Shaping a minibinder for a cyanobacterial PIN domain protein

The starting design is a helical minibinder of 88 residues that lays its first two helices against a PIN domain-containing protein from Cyanophyceae. None of the binders here has been made or tested, and all structures and binding outcomes are computed predictions.

Target: MTENKAVKIIIDTNLWISFLIGKELKDLKKLLVAEKILVVISEQILEEITLVTQRPKLQKYFPSNKVDELIQLLRTIGVFINITSEVFICRDAKDNYLLALAKDSDANFLVTGDEDLLVITKFENTEIVTYKELLHKL

Starting binder: QNESAAEQAIFNAENFKQSIDKYREDVKKGKTENKKEAIEQIEFMYQIFVRRLKSLGEKDEEAKRLAEELSALFYRKAQELIDLIKKQ

Here is the predicted structure of the unmutated complex.
């Protein structure tokens, strides 16, 4: 019953970074409260968030406590998946691990702004959408 | 490969415990920058944690027992932490 109310989503790293800079994290938290979404995570996504936010050019946008809070939130409430599938569709290894995560988690949506992923439209049982498109489908 | 519902519940609870412990240490060191924001975040994490556990508990009876026990335990842990922050 509860699983039919909430959809499993993968949010790519660049979108997480955009949420930390912008105002969308507040809206995402509302979707969590309303039981609209379950967030799928893996160690690779969490490590990438940490790596990108520590880059010297970007650190001024990311107070360390806010990044740590996001990481701990995701670890506390996320659907953790250890990626075991191998996918070799995209030239970028980052895109391939997101597709592998989609397959291993049976996620409903992979949410991204990456045109190389969006052009695929659907992989296995996972629809590949922008954040705006996701909001219209909830 | 991937964890059972009960194992996922334990994993989520262990991570929540780590988050609570970090906040508690920050309070002890006088490093809680914004009490209102900290309390709101703890309440939010608990709310979503309980809903995650409830979802896991629908999958089997072991996960259901764990979800109920962990939800009650972490309610007390979260409230104790919130009370500690308020006294700061």
């Amino acid at each position: 019953m509860t699983e039919n109310k909430a959809v499993k989503i993968i949010i790519d790293t660049n979108l997480w970074i955009s949420f930390l800079i912008g105002k969308e994290l507040k809206d995402l938290k509302k979707l969590l409260v309303a039981e609209k979404i379950l967030v799928v995570i893996s160690e690779q996504i969490l490590e990438e968030i940490t790596l990108v936010t520590q880059r010297p050019k970007l650190q001024k946008y990311f107070p360390s406590n806010k990044v740590d809070e996001l990481i701990q939130l995701l670890r506390t409430i996320g659907v953790f998946i250890n990626i075991t599938s191998e996918v070799f569709i995209c030239r970028d290894a980052k895109d391939n691990y997101l597709l592998a995560l989609a397959k291993d988690s049976d996620a409903n949506f992979l949410v991204t702004g990456d045109e190389d992923l969006l052009v695929i439209t659907k992989f296995e049982n996972t629809e590949i959408v922008t954040y705006k498109e996701l909001l219209h489908k909830l | 490969q991937n964890e059972s519902a009960a194992e996922q519940a334990i994993f989520n609870a262990e991570n929540f415990k780590q988050s609570i412990d970090k906040y508690r240490e920050d309070v002890k060191k006088g490093k809680t920058e914004n009490k209102k924001e900290a309390i709101e975040q703890i309440e939010f994490m608990y709310q979503i944690f309980v809903r995650r556990l409830k979802s896991l508990g629908e999958k089997d009876e072991e996960a259901k027992r764990l979800a109920e026990e962990l939800s009650a335990l972490f309610y007390r842990k979260a409230q104790e932490l919130i009370d500690l922050i308020k006294k700061q």

Binder helix 1 runs along target Q72, R75, T76 and F80. Helix 2 sets F44, M45 and I48 against a largely hydrophobic patch that includes target L32, V33, L73 and I77. Each step mutates the current lead, the best binder so far, and its mutations are dropped unless the variant takes over.

1. True or false: Q to Y at position 47, where the helix 2 glutamine only grazes target V33, would outperform the starting design? False, it is predicted to underperform. No reliable pose emerges, so contacts cannot explain the loss, though the ring may be too bulky for this edge of the patch.

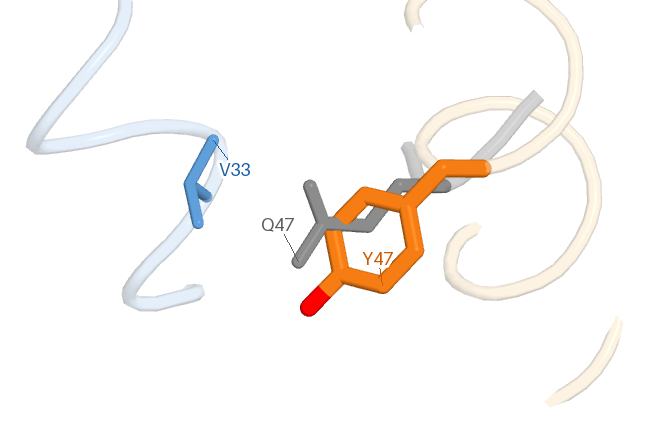
Q to Y at position 47 beside target V33, with the old side chain gray, the new one orange and the target blue. In every panel, a dashed line is a polar contact in that particular model; the text counts only contacts that most of the models share.

2. How would you rate Q to V at position 47, R to K at 52 and K to L at 59? On helix 2, Q47 grazes target V33, R52 rests on target V79, and K59 has no lasting contact. Most likely beneficial, and the variant becomes the current lead. K52 hydrogen-bonds to the backbone of target R75, T76 and G78, while V47 and L59 make no steady contact. The binder shifts, gaining helix 1 hydrogen bonds to target T76 and losing those to target F80 and N82. Lysine plausibly suits the exposed carbonyls where the target helix ends, but its share of the gain is not isolated.

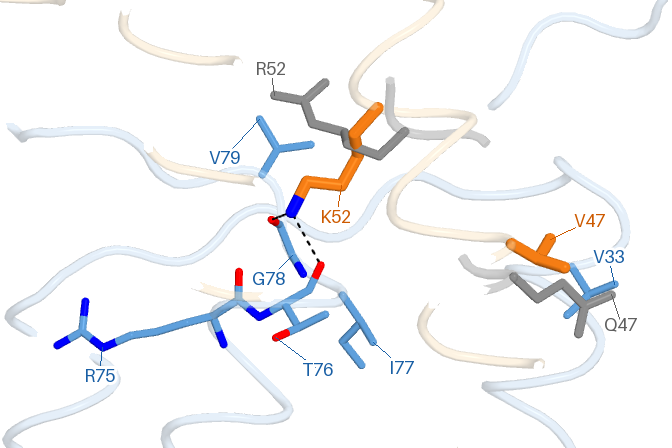
R to K at position 52 and Q to V at 47, with target V33 and R75 through V79.

3. Do F to M at position 16, Q to A at 18 and I to K at 48 compromise binding? F16 brushes target T76, Q18 lies against target Q72, and I48 covers target L32 and I77. Yes, predicted binding is badly compromised, with no dependable pose. Burying a charge in the hydrophobic patch is a likely cause, although the other mutations may contribute.

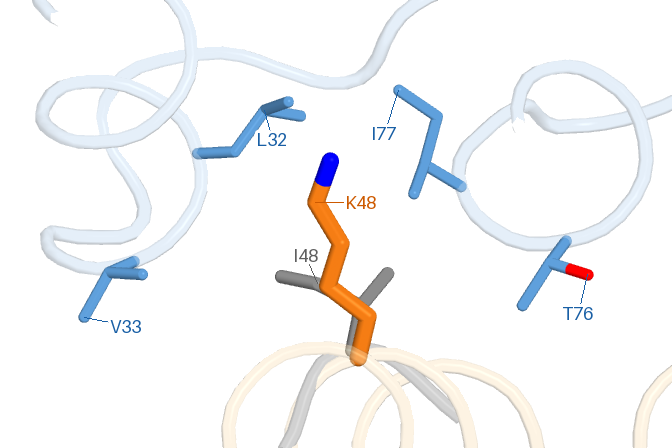
I to K at position 48, laid onto the earlier pose, with target L32, V33, T76 and I77.

4. Would you estimate that F to Y at position 11, K to I at 22 and I to T at 48 strengthen, weaken or preserve binding? F11 touches target F80, K22 meets target E69 and the D68 backbone, and I48 covers target L32 and I77. They weaken it greatly, by this estimate, and the pose is uncertain. A small, polar threonine may cover the patch poorly, and isoleucine cannot supply lysine's side-chain hydrogen bond.

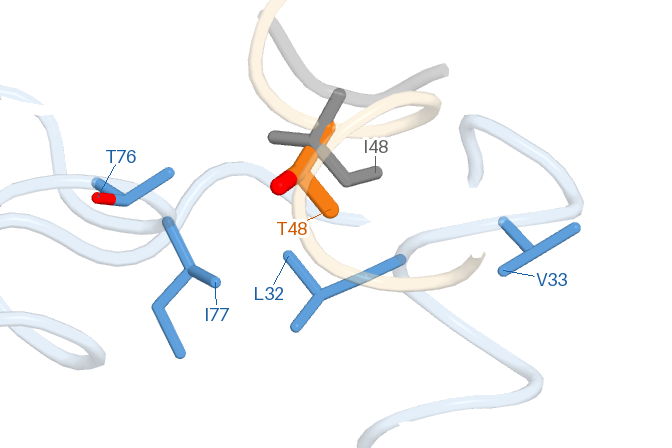
I to T at position 48, with target L32, V33, T76 and I77.

5. True or false: F to L at position 16, whose ring just brushes target T76, would beat the current lead? False, it is expected to do worse, and it finds no convincing pose. So light a contact hardly explains the loss; perhaps the ring also supports the binder's own helices.

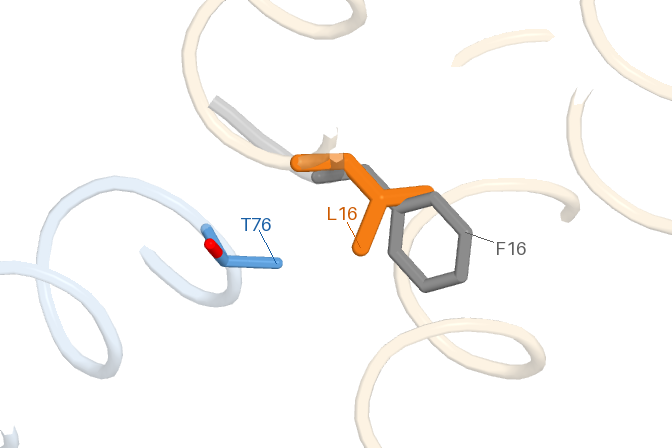
F to L at position 16, with target T76.

6. How do F to V at position 11, N to Q at 15 and F to L at 44 rate? F11 touches target F80, N15 makes backbone hydrogen bonds with target Q72 and T76, and F44 spans target K29, L32, V33 and I77. Very harmful, most likely, with no trustworthy pose. Removing two rings probably costs hydrophobic coverage, but the blame cannot be divided.

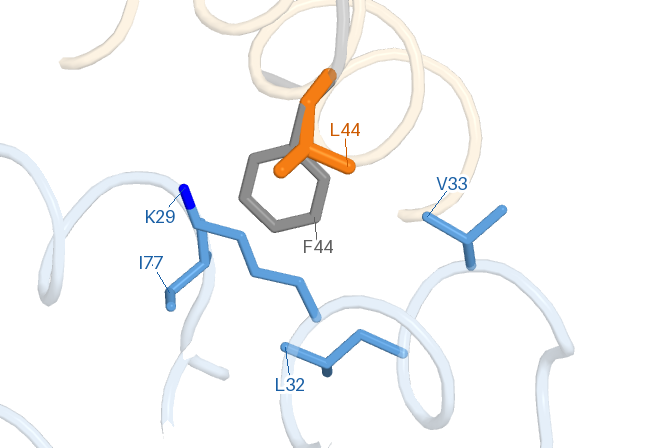
F to L at position 44, laid onto the earlier pose, with target K29, L32, V33 and I77.

7. Is binding compromised by F to Y at position 11, K to I at 22 and F to E at 44? The old residues contact target F80, target D68 and E69, and the hydrophobic patch, respectively. Yes, severely, in the prediction, and no clear pose remains. A carboxylate should fare poorly on that patch, though the other two mutations also appear in step 4 and could matter in both.

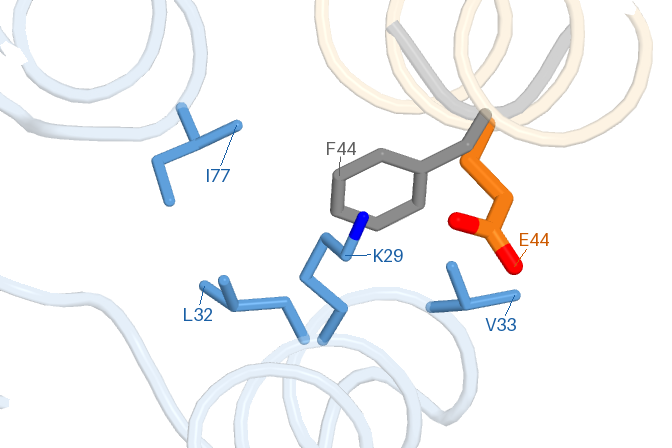
F to E at position 44, with target K29, L32, V33 and I77.

8. Does R to Q at position 51 strengthen, weaken or preserve binding? This helix 2 arginine hydrogen-bonds to the backbone of target V33 and forms a salt bridge with target E35. It strengthens binding, by this estimate, and joins the current lead. Q51 keeps the hydrogen bond and still lies against E35. Binder V47 and I48 gain contact with target V33, while binder F11 leaves target F80 and K52 loses its bond to target R75. The shorter side chain may let helix 2 settle closer, outweighing the salt bridge.

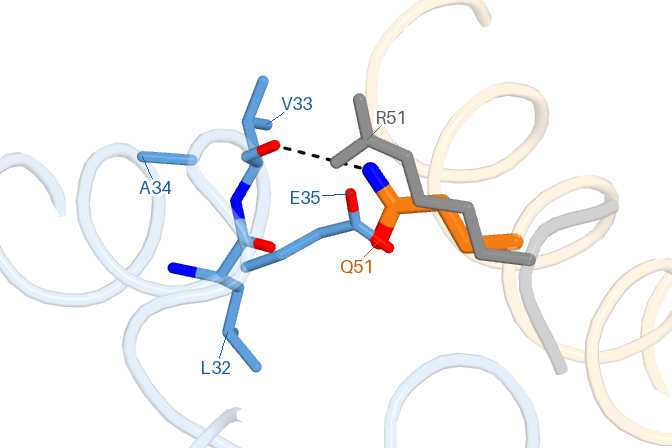
R to Q at position 51, with target L32 through E35.

9. True or false: Q to R at position 18 with K to M at 52 would outperform the current lead? Q18 touches target Q72, and K52 bonds to the backbone of target T76 and G78. False, the pair is predicted to underperform. R18 has no steady partner, M52 leans on target L38 and I77, and the pose shifts, bringing the binder's N-terminus onto target I81 and N82. Methionine cannot donate lysine's hydrogen bonds, which may explain part of the loss.

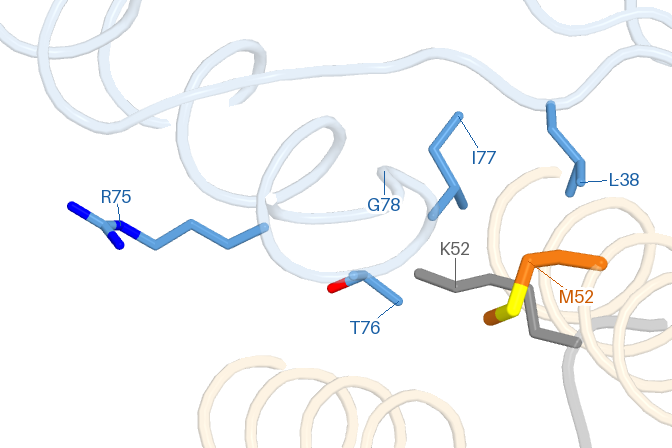
K to M at position 52, with target L38 and R75 through G78.

10. What rating would you give Q to P at position 1, M to F at 45 and K to D at 52? Q1 skims target F80, M45 sits on target L73 and T76, and K52 bonds to the target backbone. Most likely very harmful, and the pose is unresolved. Aspartate should repel the carbonyls that lysine satisfies, and a rigid ring at 45 may crowd the interface.

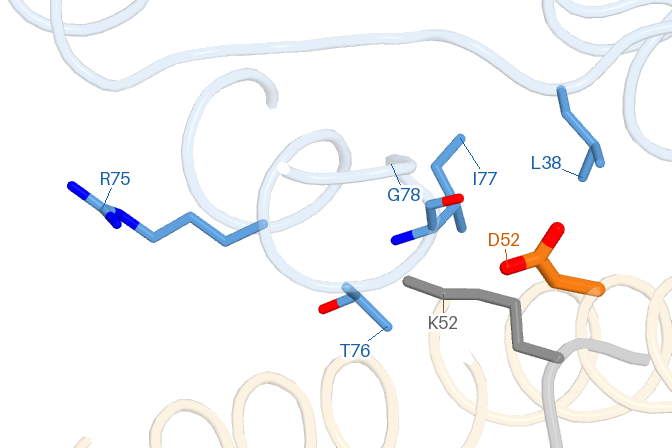
K to D at position 52, with target L38 and R75 through G78.

11. Do F to L at position 16, Q to R at 18 and Q to E at 51 compromise binding? The old residues touch target T76, Q72 and E35, respectively, and Q51 also bonds to the target V33 backbone. Yes, modelled binding suffers greatly. L16 and R18 keep those partners, but E51 loses the hydrogen bond and puts a negative charge beside target E35. Repulsion probably contributes, though L16 is already unfavorable alone in step 5.

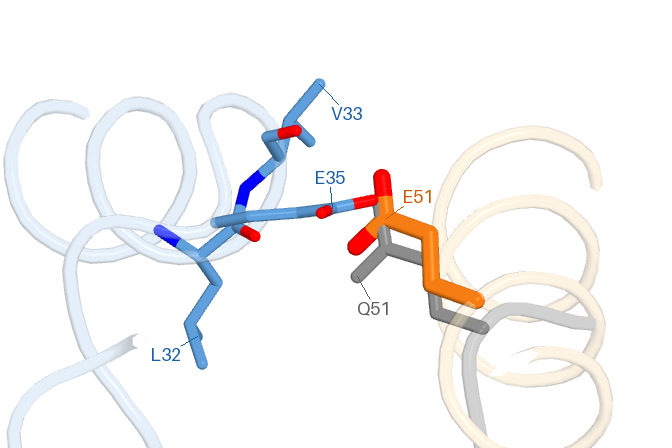
Q to E at position 51, with target L32, V33 and E35.

12. What is your best estimate for N to T at position 15, which makes backbone hydrogen bonds with target Q72 and T76: stronger, weaker or preserved binding? Preserved, by this estimate, so the current lead stays. T15 keeps the bond to target Q72 and nestles against target R75 and T76, while binder Q18 and K22 lose some packing. Gains and losses seem to cancel.

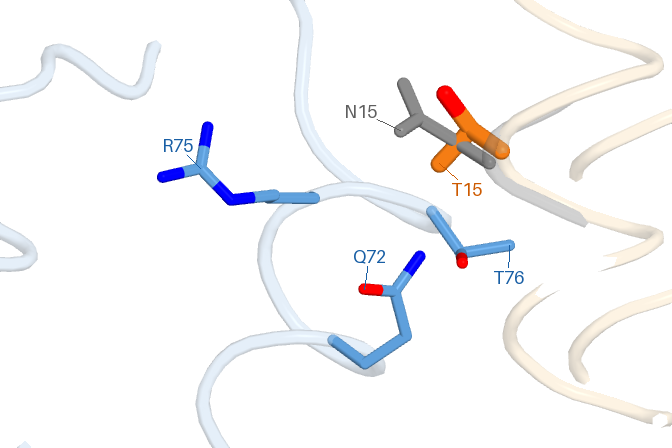
N to T at position 15, with target Q72, R75 and T76.

13. True or false: K to L at position 31 with Q to L at 41 would beat the current lead? K31, in a loop, has no lasting contact, while Q41, on helix 2, hydrogen-bonds to target K29 and touches target L73. True, by a wide predicted margin, and both are carried forward. L31 reaches target N65, and L41 only skims target K29 and L73. Along helix 1, F11, S19 and K22 gain packing on target F80, Q72 and N65, respectively, as N15 and Q18 let go of Q72. Better seating of the whole binder may be the reason, and neither leucine can take sole credit.

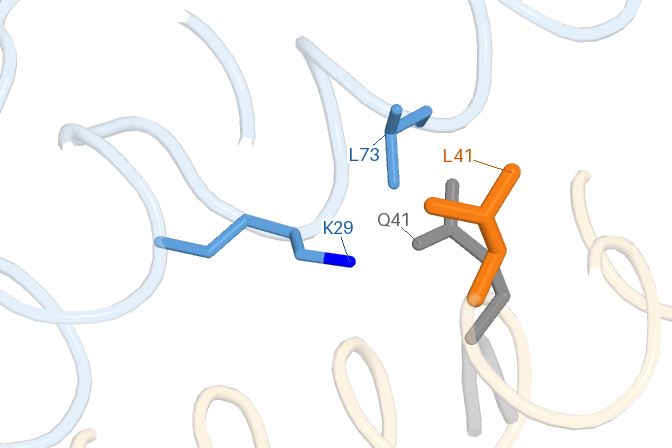
Q to L at position 41, with target K29 and L73.

14. How would you rate S to A at position 19 with D to W at 26? On helix 1, S19 hydrogen-bonds to target T76 and the Q72 backbone, and D26 sits against the like-charged target E69. Harmful, most likely. A19 loses those bonds, and W26 spreads over target N65, D68 and E69. Binder Y23 gains a hydrogen bond to target E69, but binder K22 loses its salt bridge to target D68. The lost polar contacts may outweigh the new ones.

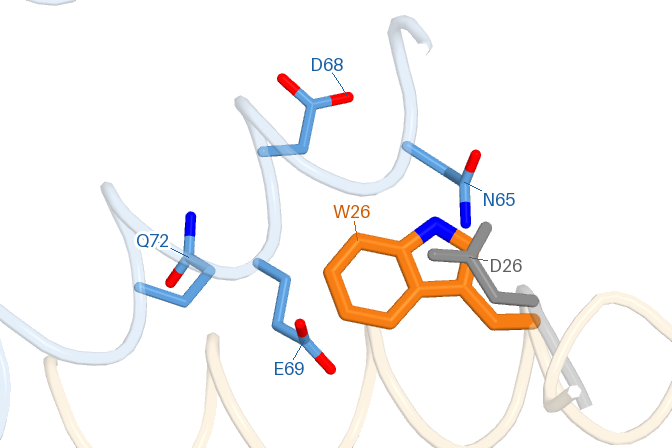
D to W at position 26, with target N65, D68, E69 and Q72.

15. Does D to W at position 26 alone, replacing the acid beside target E69, compromise binding? Yes, predicted binding falls sharply. W26 lies on target D68 and E69, and binder K22 loses its packing on target N65 and D68. The large ring seems to displace that lysine, costing more than any relief from repulsion. The contacts do not explain why the loss is milder alongside A19.

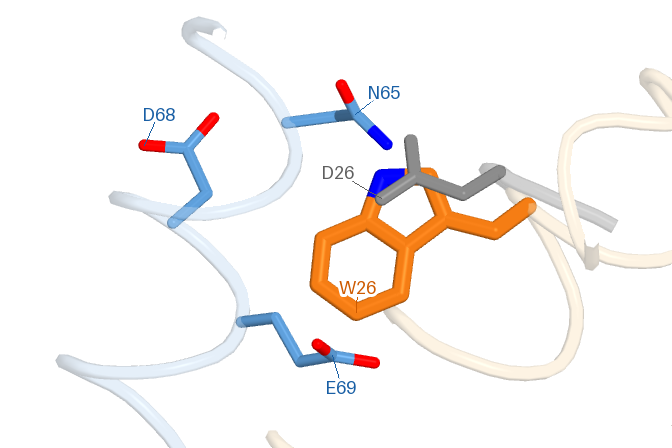
D to W at position 26, with target N65, D68 and E69.

16. Would Q to M at position 1, S to E at 19 and V to L at 47 strengthen, weaken or preserve binding? Q1 touches target I81, S19 bonds to target Q72 and T76, and V47 rests on target V33. They weaken it greatly, by this estimate, leaving no credible pose. Glutamate may be too long for serine's place against the target helix, though its effect is not isolated.

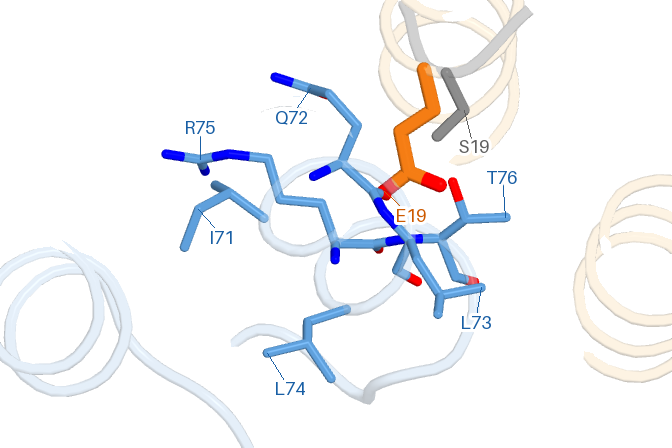
S to E at position 19, laid onto the earlier pose, with target I71 through T76.

17. True or false: D to W at position 26 with L to V at 66 would outperform the current lead? D26 adjoins target E69, while L66, on binder helix 3, has no steady target partner. False, the pair is predicted to do far worse. V66 stays out of the interface, W26 again covers target D68 and E69, and binder K22 again leaves target N65. As step 15 suggests, tryptophan alone could account for this.

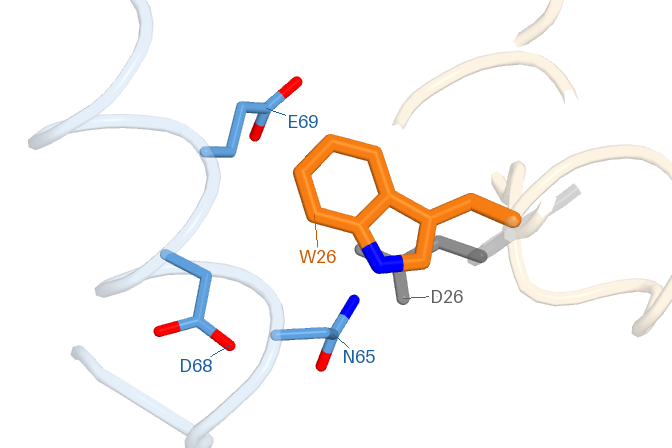
D to W at position 26, beside target N65, D68 and E69.

18. How do N to A at position 15 and I to F at 48 rate? N15 touches target R75, and I48 fits against target L32, V33 and I77. Very harmful, most likely, with no reliable pose. Together with steps 3 and 4, this suggests that position 48 needs isoleucine's shape as well as its hydrophobicity, although it is never mutated alone.

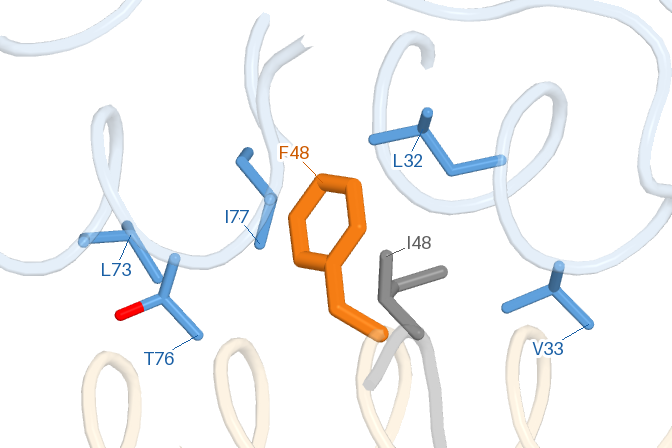
I to F at position 48, with target L32, V33, L73, T76 and I77.

The best design overall comes from step 13. It has a confidently modelled interface and is predicted to bind far better than the start. It carries K to L at position 31, Q to L at 41, Q to V at 47, R to Q at 51, R to K at 52 and K to L at 59.

Final binder: QNESAAEQAIFNAENFKQSIDKYREDVKKGLTENKKEAIELIEFMYVIFVQKLKSLGELDEEAKRLAEELSALFYRKAQELIDLIKKQ

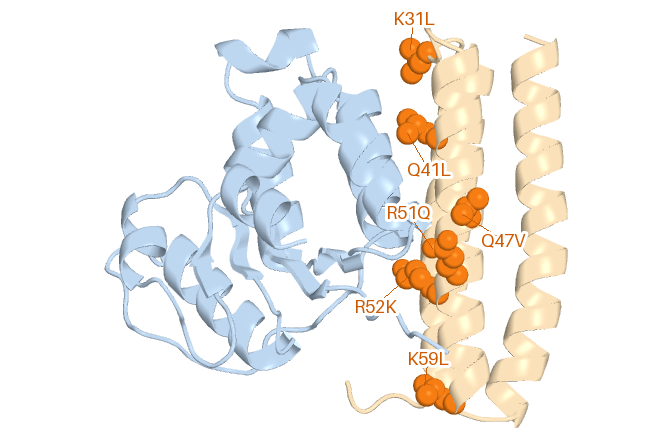
The final complex, with the target pale blue, the binder pale orange and side chains that differ from the start as orange spheres.

The predictions favor a hydrophobic center on binder helix 2, with F44, M45, V47 and I48 covering target L32, V33, L73 and I77. Around it they favor hydrogen-bond donors that reach the target backbone: neutral Q51 for target V33, K52 for target T76 and G78, and a small S19 for target Q72. Aromatic F11 and F16 rest on target F80 and T76, and positive K22 pairs with target D68. Leucines at binder positions 31 and 41 are favored as a pair.

The predictions disfavor large rings at binder positions 26 and 47, and leucine at 16. Less certainly, since these mutations come in combinations, they also argue against charge or altered shape at 44 and 48, acids at 19, 51 and 52, and giving up the lysine at 22 or 52.